The binder covers a stretch of β-sheet on its target, the catalytic subunit of molybdopterin synthase from Bacteroidota, along with neighboring helices and loops. All structures and outcomes here are computed rather than measured, with each effect judged from a predicted interface.

The target sequence is: MSKKVFIEGAISPEFIAESIAENVVKAIEYTAYEEMANEALTAVREKAFAEFDLVCMHIYHSLGVVKAGEICLFVFVSAGHRTSVYKATEAIVNWIKTDVPIFGKEIFENEDFIWKQNK

The starting design, a 92-residue minibinder, is: QTTFFYLFFLPDEDGKAAAEAQEMIAFNPKDFKASFDVKIGNNTFTVNITITGDTVTLEITNKKSGKTYTFVFPFDDPGAEIPFNFKDKKDQ

Predicted complex (target, then binder):
């Protein structure tokens, strides 16, 4: 844990600004061994269709540098029953997180912009 | 009648954007349109969904950055979907 959770007294605006600046993520660089990741995603797809009564399912995941505010994962699921879609979507997302070997490296904001503005 | 969900994730919120996703009920899944805004943190996205015939077109625009994502896929395709990255293809 790299931040204080409990602070005595009133929280100052300077502390808040400093804490936010220290922890701002500019982007995440996603990498994967694509053949293995595709095989794992196929297995997730197979499990979902086997366990839930789905009509369709589409999963898109980014590779490379994805900036803050950009989409890195998109999931679409359809079924004839509302409950099935909600449960399936939750399961699929959990399986992607646990079973699919996609790795993210955080890139913090302060390296390039500061140099540019001080030039 | 068909129910569908979509959800998308941002890098610093690798969590459940599903709470802001839209559950849709389409009585005719071959002819459906919707447009609305979704807020995730400090970002607002405009989502446009069109289902015509078997084709889903889902366009998501980040109103803050202006970046637009377009997903086009068959609605009733139960077959294998090959995962892909959408690395920086300069705004399509």
């Amino acid at each position: 844990m790299s931040k204080k959770v409990f602070i005595e007294g009133a929280i100052s605006p300077e502390f808040i600004a400093e804490s936010i600046a220290e922890n701002v993520v500019k982007a995440i660089e996603y990498t994967a061994y694509e053949e293995m990741a595709n095989e794992a995603l196929t297995a997730v797809r197979e499990k979902a269709f086997a366990e839930f009564d789905l009509v369709c399912m589409h999963i898109y995941h980014s590779l490379g540098v994805v900036k803050a505010g950009e989409i890195c994962l998109f999931v679409f699921v359809s079924a004839g029953h509302r409950t099935s879609v909600y449960k399936a979507t939750e399961a699929i997302v959990n399986w992607i997180k646990t079973d699919v070997p996609i790795f993210g490296k955080e890139i913090f904001e302060n390296e390039d912009f500061i140099w540019k503005q001080n030039k | 009648q068909t129910t569908f969900f979509y959800l998308f994730f941002l890098p610093d919120e690798d969590g459940k954007a599903a709470a802001e996703a839209q559950e849709m009920i389409a009585f005719n899944p071959k002819d459906f349109k919707a447009s609305f805004d979704v807020k995730i943190g400090n970002n607002t996205f405009t989502v446009n969904i069109t289902i015509t015939g078997d084709t889903v077109t889902l366009e998501i625009t980040n109103k803050k950055s202006g970046k637009t994502y377009t997903f086009v896929f068959p609605f009733d395709d139960p077959g294998a979907e090959i995962p892909f990255n959408f690395k920086d293809k300069k705004d399509q």

Every change is in the binder. Each variant is made from, and compared with, the best design so far, called the parent.

Q: In the binder's first strand, Leu10 rests against target Gly69 and Ile71. In its seventh, Pro83 meets target Leu41 and Ile82 grazes Asn38, while loop residue Asp77 skims target Val55 and Cys56. Is predicted binding increased, decreased or unchanged by p.Leu10Glu, p.Asp77Ser, p.Ile82Leu and p.Pro83Lys together?

A: Increased, and this variant becomes the parent. The first strand slips by one residue, so Glu10 makes backbone hydrogen bonds with target Cys72 and Leu73, plus a salt bridge with Lys97. Leu82 nestles against target Leu41, Thr42 and Ile59, and the Lys83 backbone pairs with target Ile59 and His61. Proline cannot donate a backbone hydrogen bond, so its removal may permit that pairing, though no change can be credited alone.

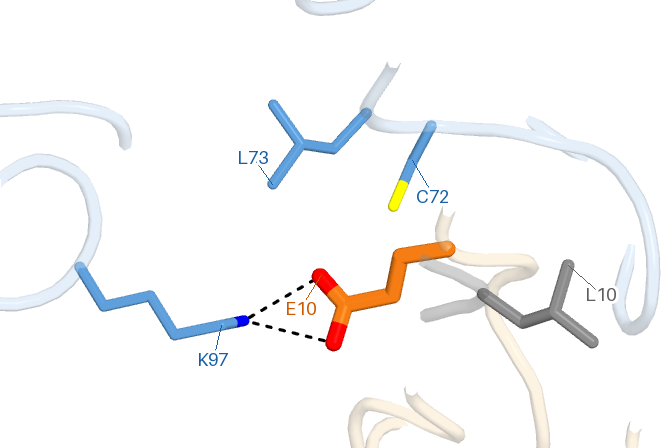
The p.Leu10Glu site, with the old binder overlaid on the new pose: old side chain gray, new orange, and target Cys72, Leu73 and Lys97 blue. These views use one predicted model apiece and draw its polar contacts as dashes; the text counts only contacts that most of the models share.

Q: First-strand Phe4 pairs its backbone with target Ala79 and lies against Gly80, His81 and Arg82. Is it true, as my colleague thinks, that p.Phe4Asp weakens predicted binding?

A: Yes, greatly, so the parent stays. Asp4 instead forms a salt bridge with target Lys97, suggesting that a small charged group cannot hold this end of the strand where the ring does.

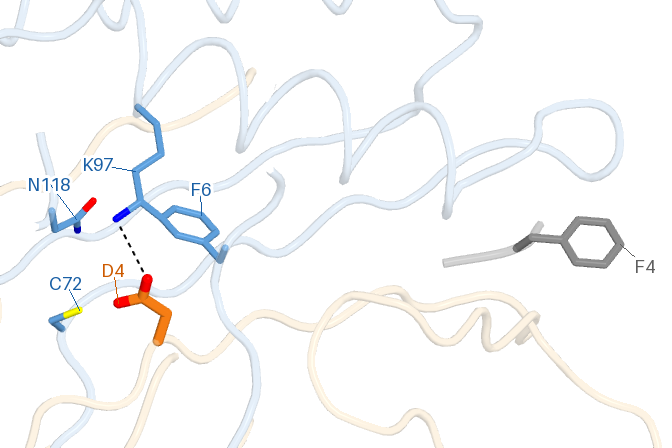
An overlay of p.Phe4Asp, with target Phe6, Cys72, Lys97 and Asn118.

Q: Binder loop residue Lys90 has no lasting contact with the target. In your opinion, does p.Lys90Ala push predicted affinity up or down?

A: Neither direction, it seems, and the parent is kept. Ala90 also stays clear of the target, which probably explains the indifference.

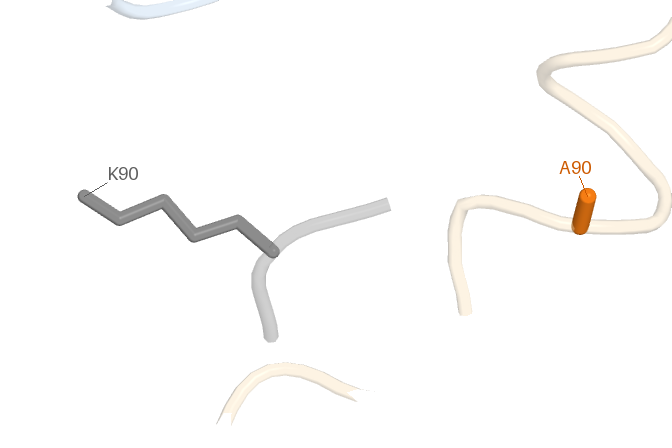
An overlay of p.Lys90Ala, with no target residue close enough to draw.

Q: Sixth-strand Phe73 contacts target His58, Tyr60, Phe74 and Phe76, and binder Leu82 contacts target Leu41, Thr42 and Ile59. In the binder's loops, Asp76 grazes target Val55, and Asn85 grazes target Glu34, His61 and Leu63. How would you classify predicted binding after p.Phe73Gln, p.Asp76Leu, p.Leu82Ile and p.Asn85His?

A: Sharply decreased, and the changes are dropped. The binder can no longer be placed reliably, so its new contacts are unknown. Putting polar glutamine in an aromatic cluster is one plausible cause.

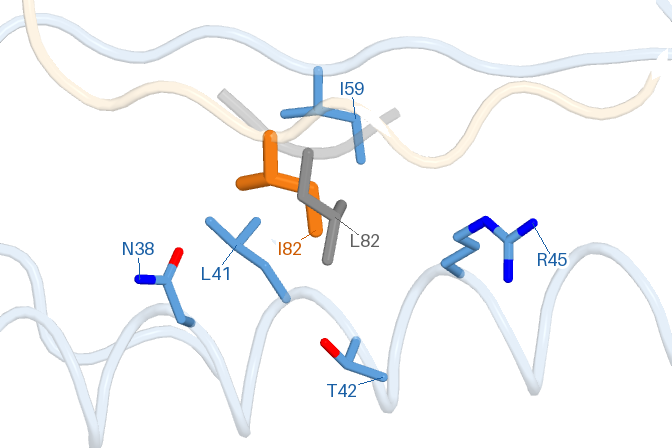
The p.Leu82Ile site, with target Asn38, Leu41, Thr42, Arg45 and Ile59.

Q: Binder Phe4 lies along target Gly80 to Arg82, and its strand neighbor Phe8 covers target Leu73, Val75 and Val93. Second-strand Ala17 skims target Lys97, while seventh-strand Phe84 meets target Ala37, Leu41, Leu63 and Ile102. My colleague expects poorer binding from p.Phe4Met, p.Phe8Asp, p.Ala17Glu and p.Phe84Leu. Do you agree?

A: Yes, predicted binding is far poorer, and the parent stands. The pose moves: Met4 pairs with target Val77, Asp8 reaches target Cys72, Leu73 and Lys97, and Leu84 meets target Asn38 and Leu41. A charge at position 8 may drive the strand off its hydrophobic patch, but the other changes could contribute.

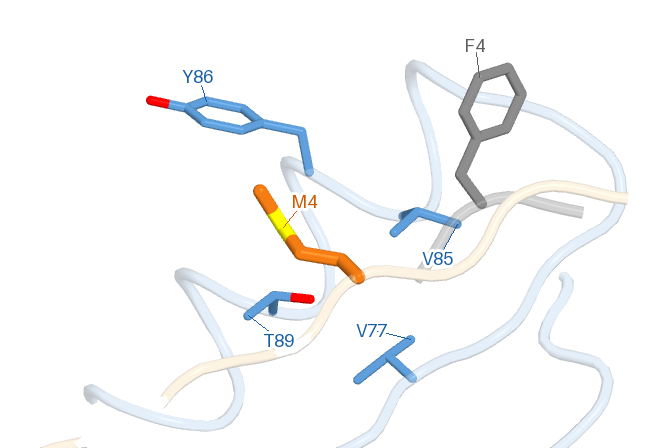
An overlay of p.Phe4Met, with target Val77, Val85, Tyr86 and Thr89.

Q: Seventh-strand Glu81 only brushes target Met57, His58 and Ile59. Does p.Glu81Leu move modelled affinity up or down?

A: Neither, apparently, so Glu81 stays. Leu81 merely skims target Ile59, and the added hydrophobic surface seems to find little to bury itself against.

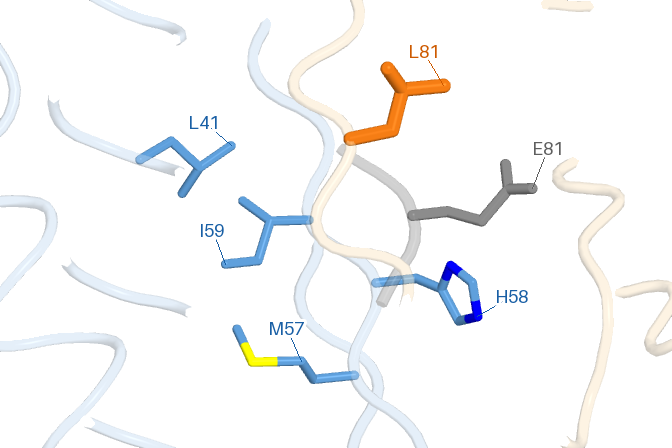
The p.Glu81Leu site, with target Leu41, Met57, His58 and Ile59.

Q: Binder Phe73 sits among target His58, Tyr60, Phe74 and Phe76. Does p.Phe73Tyr leave computed binding increased, decreased or unchanged?

A: Decreased, so phenylalanine is retained. Tyr73 holds on to target His58 and Phe76 but loses Tyr60 and Phe74. Its hydroxyl probably suits this largely nonpolar site poorly and displaces the ring.

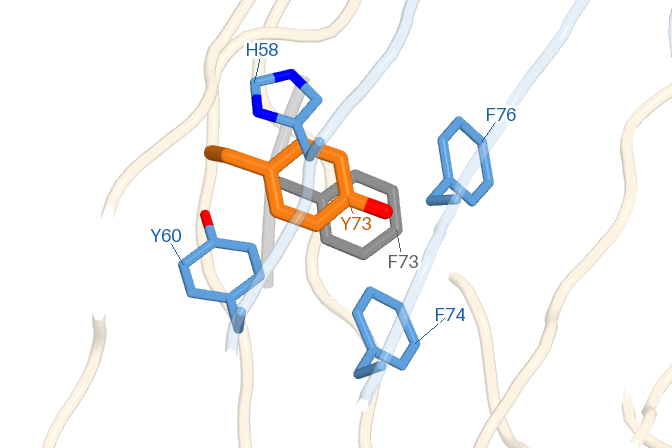
The p.Phe73Tyr site, with target His58, Tyr60, Phe74 and Phe76.

Q: First-strand Asp12 touches target Ile28, hydrogen-bonds to Tyr30 and pairs with the backbone of Gly69 and Glu70. Is my colleague justified in expecting p.Asp12Ile to bind more poorly?

A: No, it is predicted to bind more strongly and becomes the parent. Ile12 keeps the backbone pairing and fits among target Ile28, Tyr30, Val66, Lys67, Ala68 and Cys72. Filling this mostly hydrophobic pocket apparently outweighs the lost hydrogen bond.

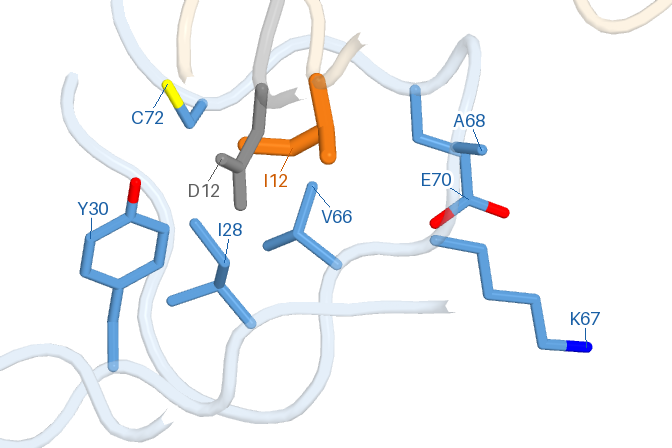
The p.Asp12Ile site, with target residues including Ile28, Tyr30, Val66 and Cys72.

Q: Next door, binder Pro11 lightly touches target Gly69, Glu70 and Ile71. Which way would you say p.Pro11Ala pushes predicted affinity?

A: Up, and the change is carried forward. Ala11 only grazes target Glu70, Ile71 and Cys72, so its contacts do not explain the gain. Removing proline may let the strand adopt a more regular shape between its paired neighbors.

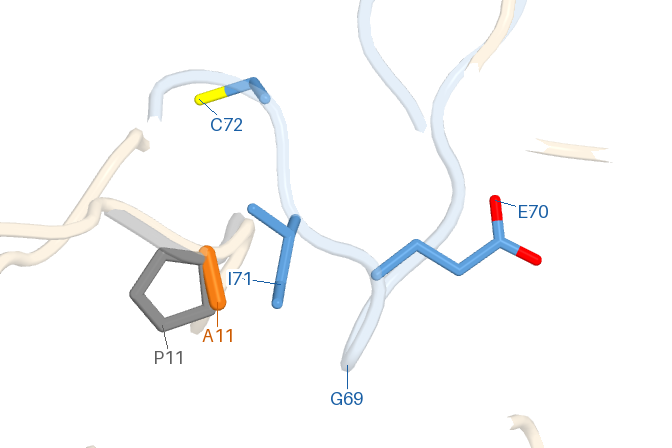
The p.Pro11Ala site, with target Gly69, Glu70, Ile71 and Cys72.

Q: Sixth-strand Tyr69 leans on target Ile71 and hydrogen-bonds to its backbone, while binder Phe73 occupies the aromatic cluster. Binder Ser77 skims target Cys56 and His58, and Glu81 skims target Ile59 and Tyr60. How would you classify predicted binding after p.Tyr69Leu, p.Phe73Met, p.Ser77Met and p.Glu81Asp?

A: Decreased, and the parent remains. Leu69 still touches target Ile71 but cannot make the hydrogen bond, and Met73 loses target Phe76. Either loss could matter. Met77 and Asp81 find no stable partners.

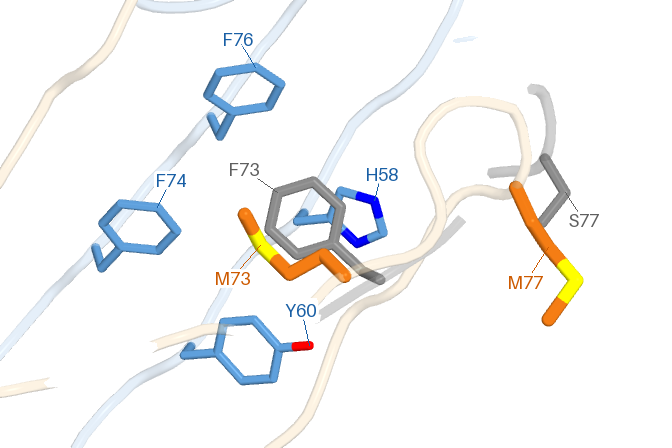
The p.Phe73Met and p.Ser77Met sites, with target His58, Tyr60, Phe74 and Phe76.

Q: Binder Phe8 covers target Leu73, Val75 and Val93, and loop residue Phe75 touches target Val55. In the seventh strand, Pro78 meets target Phe49 and Ala80 meets target Arg45. Is it true, as my colleague suspects, that p.Phe8Tyr, p.Phe75Lys, p.Pro78Ser and p.Ala80Val weaken modelled binding?

A: No, they strengthen it in the prediction, giving a new parent. Tyr8 contacts target Val75, Thr89 and Val93, Ser78 meets target Arg45 and Phe49, and Val80 lies against target Leu41, Arg45 and Ile59. Lys75 makes only glancing contact. Binder Ser77 now hydrogen-bonds with target Met57 and His58, and binder Glu81 takes over the pairing with target Ile59 and His61. Removing proline may help the strand realign and extend, although the gain belongs to the whole set.

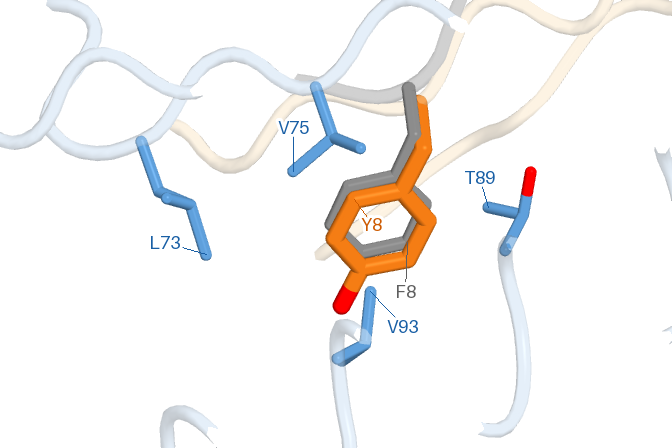
The p.Phe8Tyr site, with target Leu73, Val75, Thr89 and Val93.

Q: Binder Glu10 forms a salt bridge with target Lys97, and Ala11 grazes target Glu70 to Cys72. Fifth-strand Asn62 hydrogen-bonds to target Gly69, as Ser77 does to target Met57 and His58. Do p.Glu10Tyr, p.Ala11Gly, p.Asn62Glu and p.Ser77Asp send predicted affinity up or down?

A: Far down, so none is kept. Tyr10 preserves backbone pairing but loses the salt bridge, Glu62 and Asp77 lose their predecessors' hydrogen bonds, and Gly11 remains peripheral. Binder Ile12 also loses part of its pocket. The decline probably reflects several anchors loosening together.

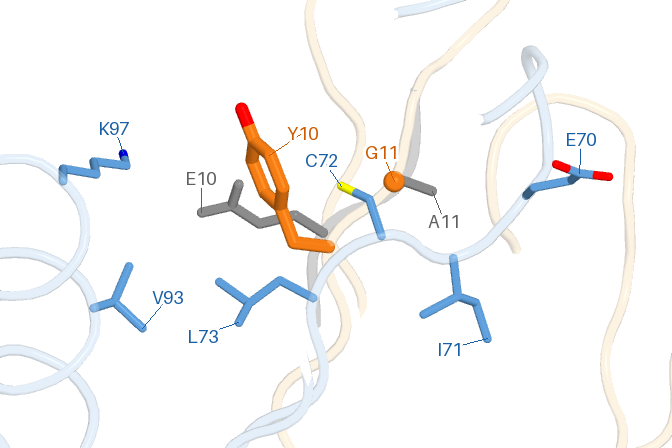
The p.Glu10Tyr and p.Ala11Gly sites, with target Glu70 to Leu73, Val93 and Lys97.

Q: First-strand Phe5 rests on target Phe76 and Ser78, and second-strand Met24 brushes that same Phe76. Binder Glu10 engages target Lys97, while Glu81 pairs with target Ile59 and His61 and touches Tyr60. Is computed binding increased, decreased or unchanged by p.Phe5Met, p.Glu10Arg, p.Met24Gln and p.Glu81Gln?

A: Decreased, leaving the parent in place. Gln81 keeps the old contacts, but Met5 loses target Ser78 and Gln24 has no steady partner. Arg10 retains backbone pairing while replacing the salt bridge with a like charge near target Lys97, a likely contributor.

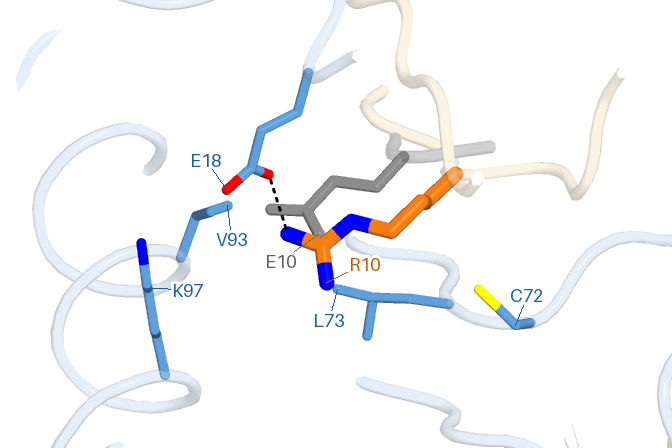
The p.Glu10Arg site, with target Glu18, Cys72, Leu73, Val93 and Lys97.

Q: First-strand Tyr6 pairs with target Val77 and contacts Val85, Tyr86 and Thr89. Binder Asn62 bonds to target Gly69, sixth-strand Pro74 skims target Cys56 and His58, and binder Phe84 now rests on target Leu63. My colleague expects weaker binding from p.Tyr6Phe, p.Asn62Tyr, p.Pro74Tyr and p.Phe84Leu. Does the prediction agree?

A: Yes, by a wide margin, and the variant is discarded. Phe6 and Tyr74 keep their predecessors' contacts, Tyr62 touches target Gly69 without the hydrogen bond, and Leu84 scarcely reaches target Leu63. These modest losses may contribute but do not fully explain so large a fall.

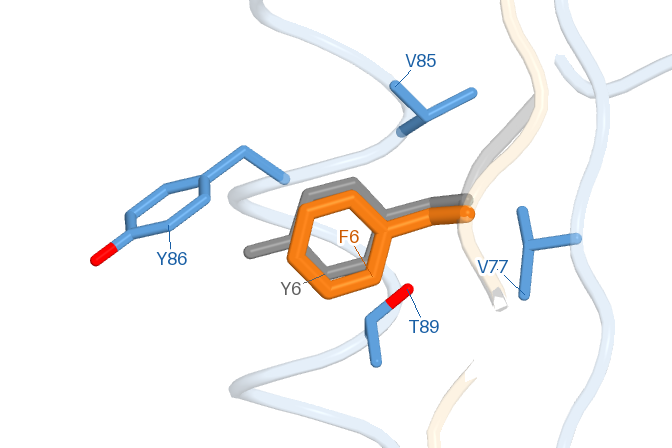
The p.Tyr6Phe site, with target Val77, Val85, Tyr86 and Thr89.

Q: With binder Phe84 lying against target Leu63, does p.Phe84Lys alone push expected affinity up or down?

A: Neither direction, it seems, so Phe84 stays. Lys84 still contacts target Leu63 and adds a salt bridge with Glu34, perhaps offsetting the loss of the ring.

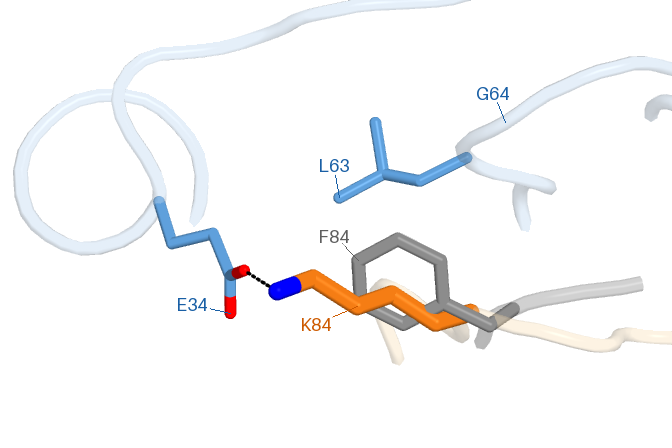
The p.Phe84Lys site, with target Glu34, Leu63 and Gly64.

Q: Binder Phe4 contacts target Gly80 to Arg82 and Val85, Glu10 engages target Lys97, Ile12 fills the pocket by target Tyr30, and Ser78 meets target Arg45 and Phe49. How would you classify predicted binding after p.Phe4His, p.Glu10Gln, p.Ile12Leu and p.Ser78Lys?

A: Decreased, and the parent is kept. His4 loses target Gly80, and Gln10 trades the salt bridge for a hydrogen bond to target Glu8. Leu12 gains target Ala27 but loses Tyr30 and Cys72, while binder Lys78 disengages. Several poorer fits probably add up.

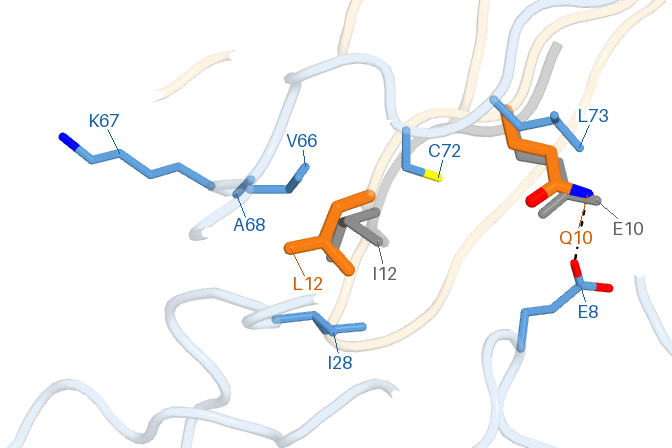
The p.Ile12Leu and p.Glu10Gln sites, with target residues including Glu8, Ile28, Val66 and Leu73.

Q: Binder Phe5 covers target Phe76 and Ser78, Glu10 engages target Lys97, second-strand Lys16 grazes target Ile28, and binder Ser77 bonds with target Met57 and His58. Is it true, as my colleague believes, that p.Phe5Trp, p.Glu10Tyr, p.Lys16Ala and p.Ser77Thr impair modelled binding?

A: Yes, severely, so they are set aside. Trp5 keeps the same partners and Ala16 just brushes target Val25. Tyr10 loses the salt bridge, and Thr77 retains only a backbone hydrogen bond to target His58, making these polar losses the likelier causes.

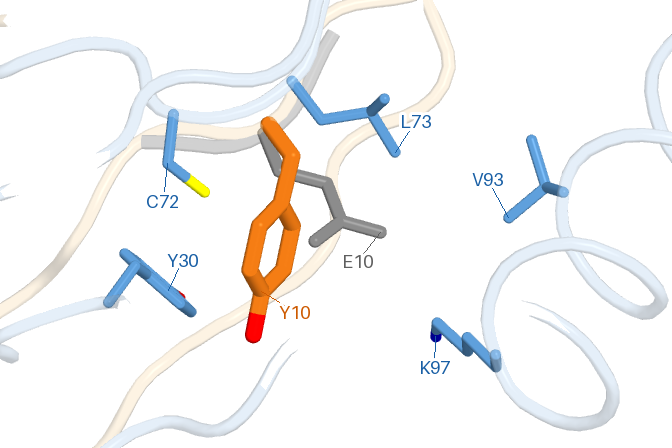
The p.Glu10Tyr site, with target Tyr30, Cys72, Leu73, Val93 and Lys97.

Q: Binder Phe73 now touches target Cys56, His58, Phe74 and Phe76. In your view, does p.Phe73His move predicted affinity up or down?

A: Down, and the parent stands. His73 gains a hydrogen bond to target His58 and keeps Phe76 but loses Cys56 and Phe74. As with tyrosine, a more polar ring seems unable to span this hydrophobic patch.

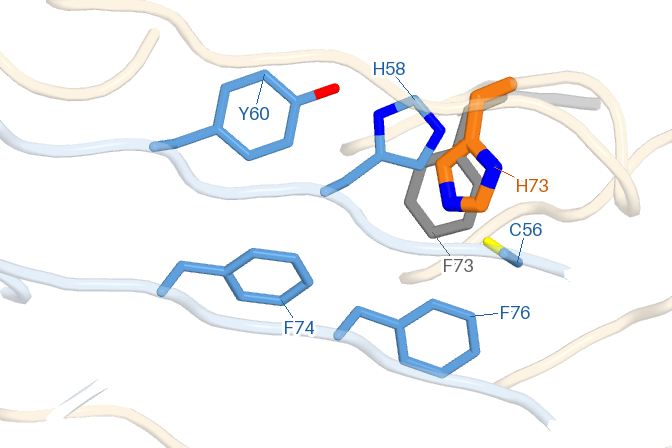
The p.Phe73His site, with target Cys56, His58, Tyr60, Phe74 and Phe76.

The best design overall carries p.Phe8Tyr, p.Leu10Glu, p.Pro11Ala, p.Asp12Ile, p.Phe75Lys, p.Asp77Ser, p.Pro78Ser, p.Ala80Val, p.Ile82Leu and p.Pro83Lys. It is predicted to bind far better than the starting design, with a confidently modelled interface.

Its sequence is: QTTFFYLYFEAIEDGKAAAEAQEMIAFNPKDFKASFDVKIGNNTFTVNITITGDTVTLEITNKKSGKTYTFVFPKDSSGVELKFNFKDKKDQ

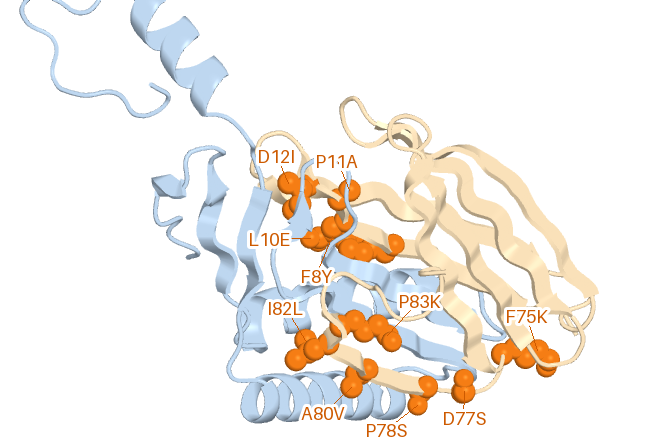
The whole final complex, with the target pale blue, the binder pale orange and side chains that differ from the start as orange spheres.

For this target, the predictions favor backbone pairing along two binder strands: the first runs beside target Gly69 to Ala79, and the seventh beside target Met57 to Leu63. Designs that remove proline from these strands fare better, although only position 11 is tested alone.

The clearest side-chain preferences are phenylalanine over aspartate at binder position 4, hydrophobic isoleucine at 12, and phenylalanine at 73, spanning target Phe74 and Phe76. Grouped changes suggest, less firmly, an aromatic residue at binder position 8, glutamate at 10 facing target Lys97, hydrogen-bonding asparagine, tyrosine and serine at binder positions 62, 69 and 77, and aliphatic residues at 80 and 82 against target Leu41. Binder positions 81, 84 and 90 tolerate the single changes tried.

The predictions disfavor putting charged or polar groups in place of the hydrophobic anchors at binder positions 4, 12 and 73 and, more tentatively, giving up the salt bridge at 10 or the hydrogen bonds at 62 and 77.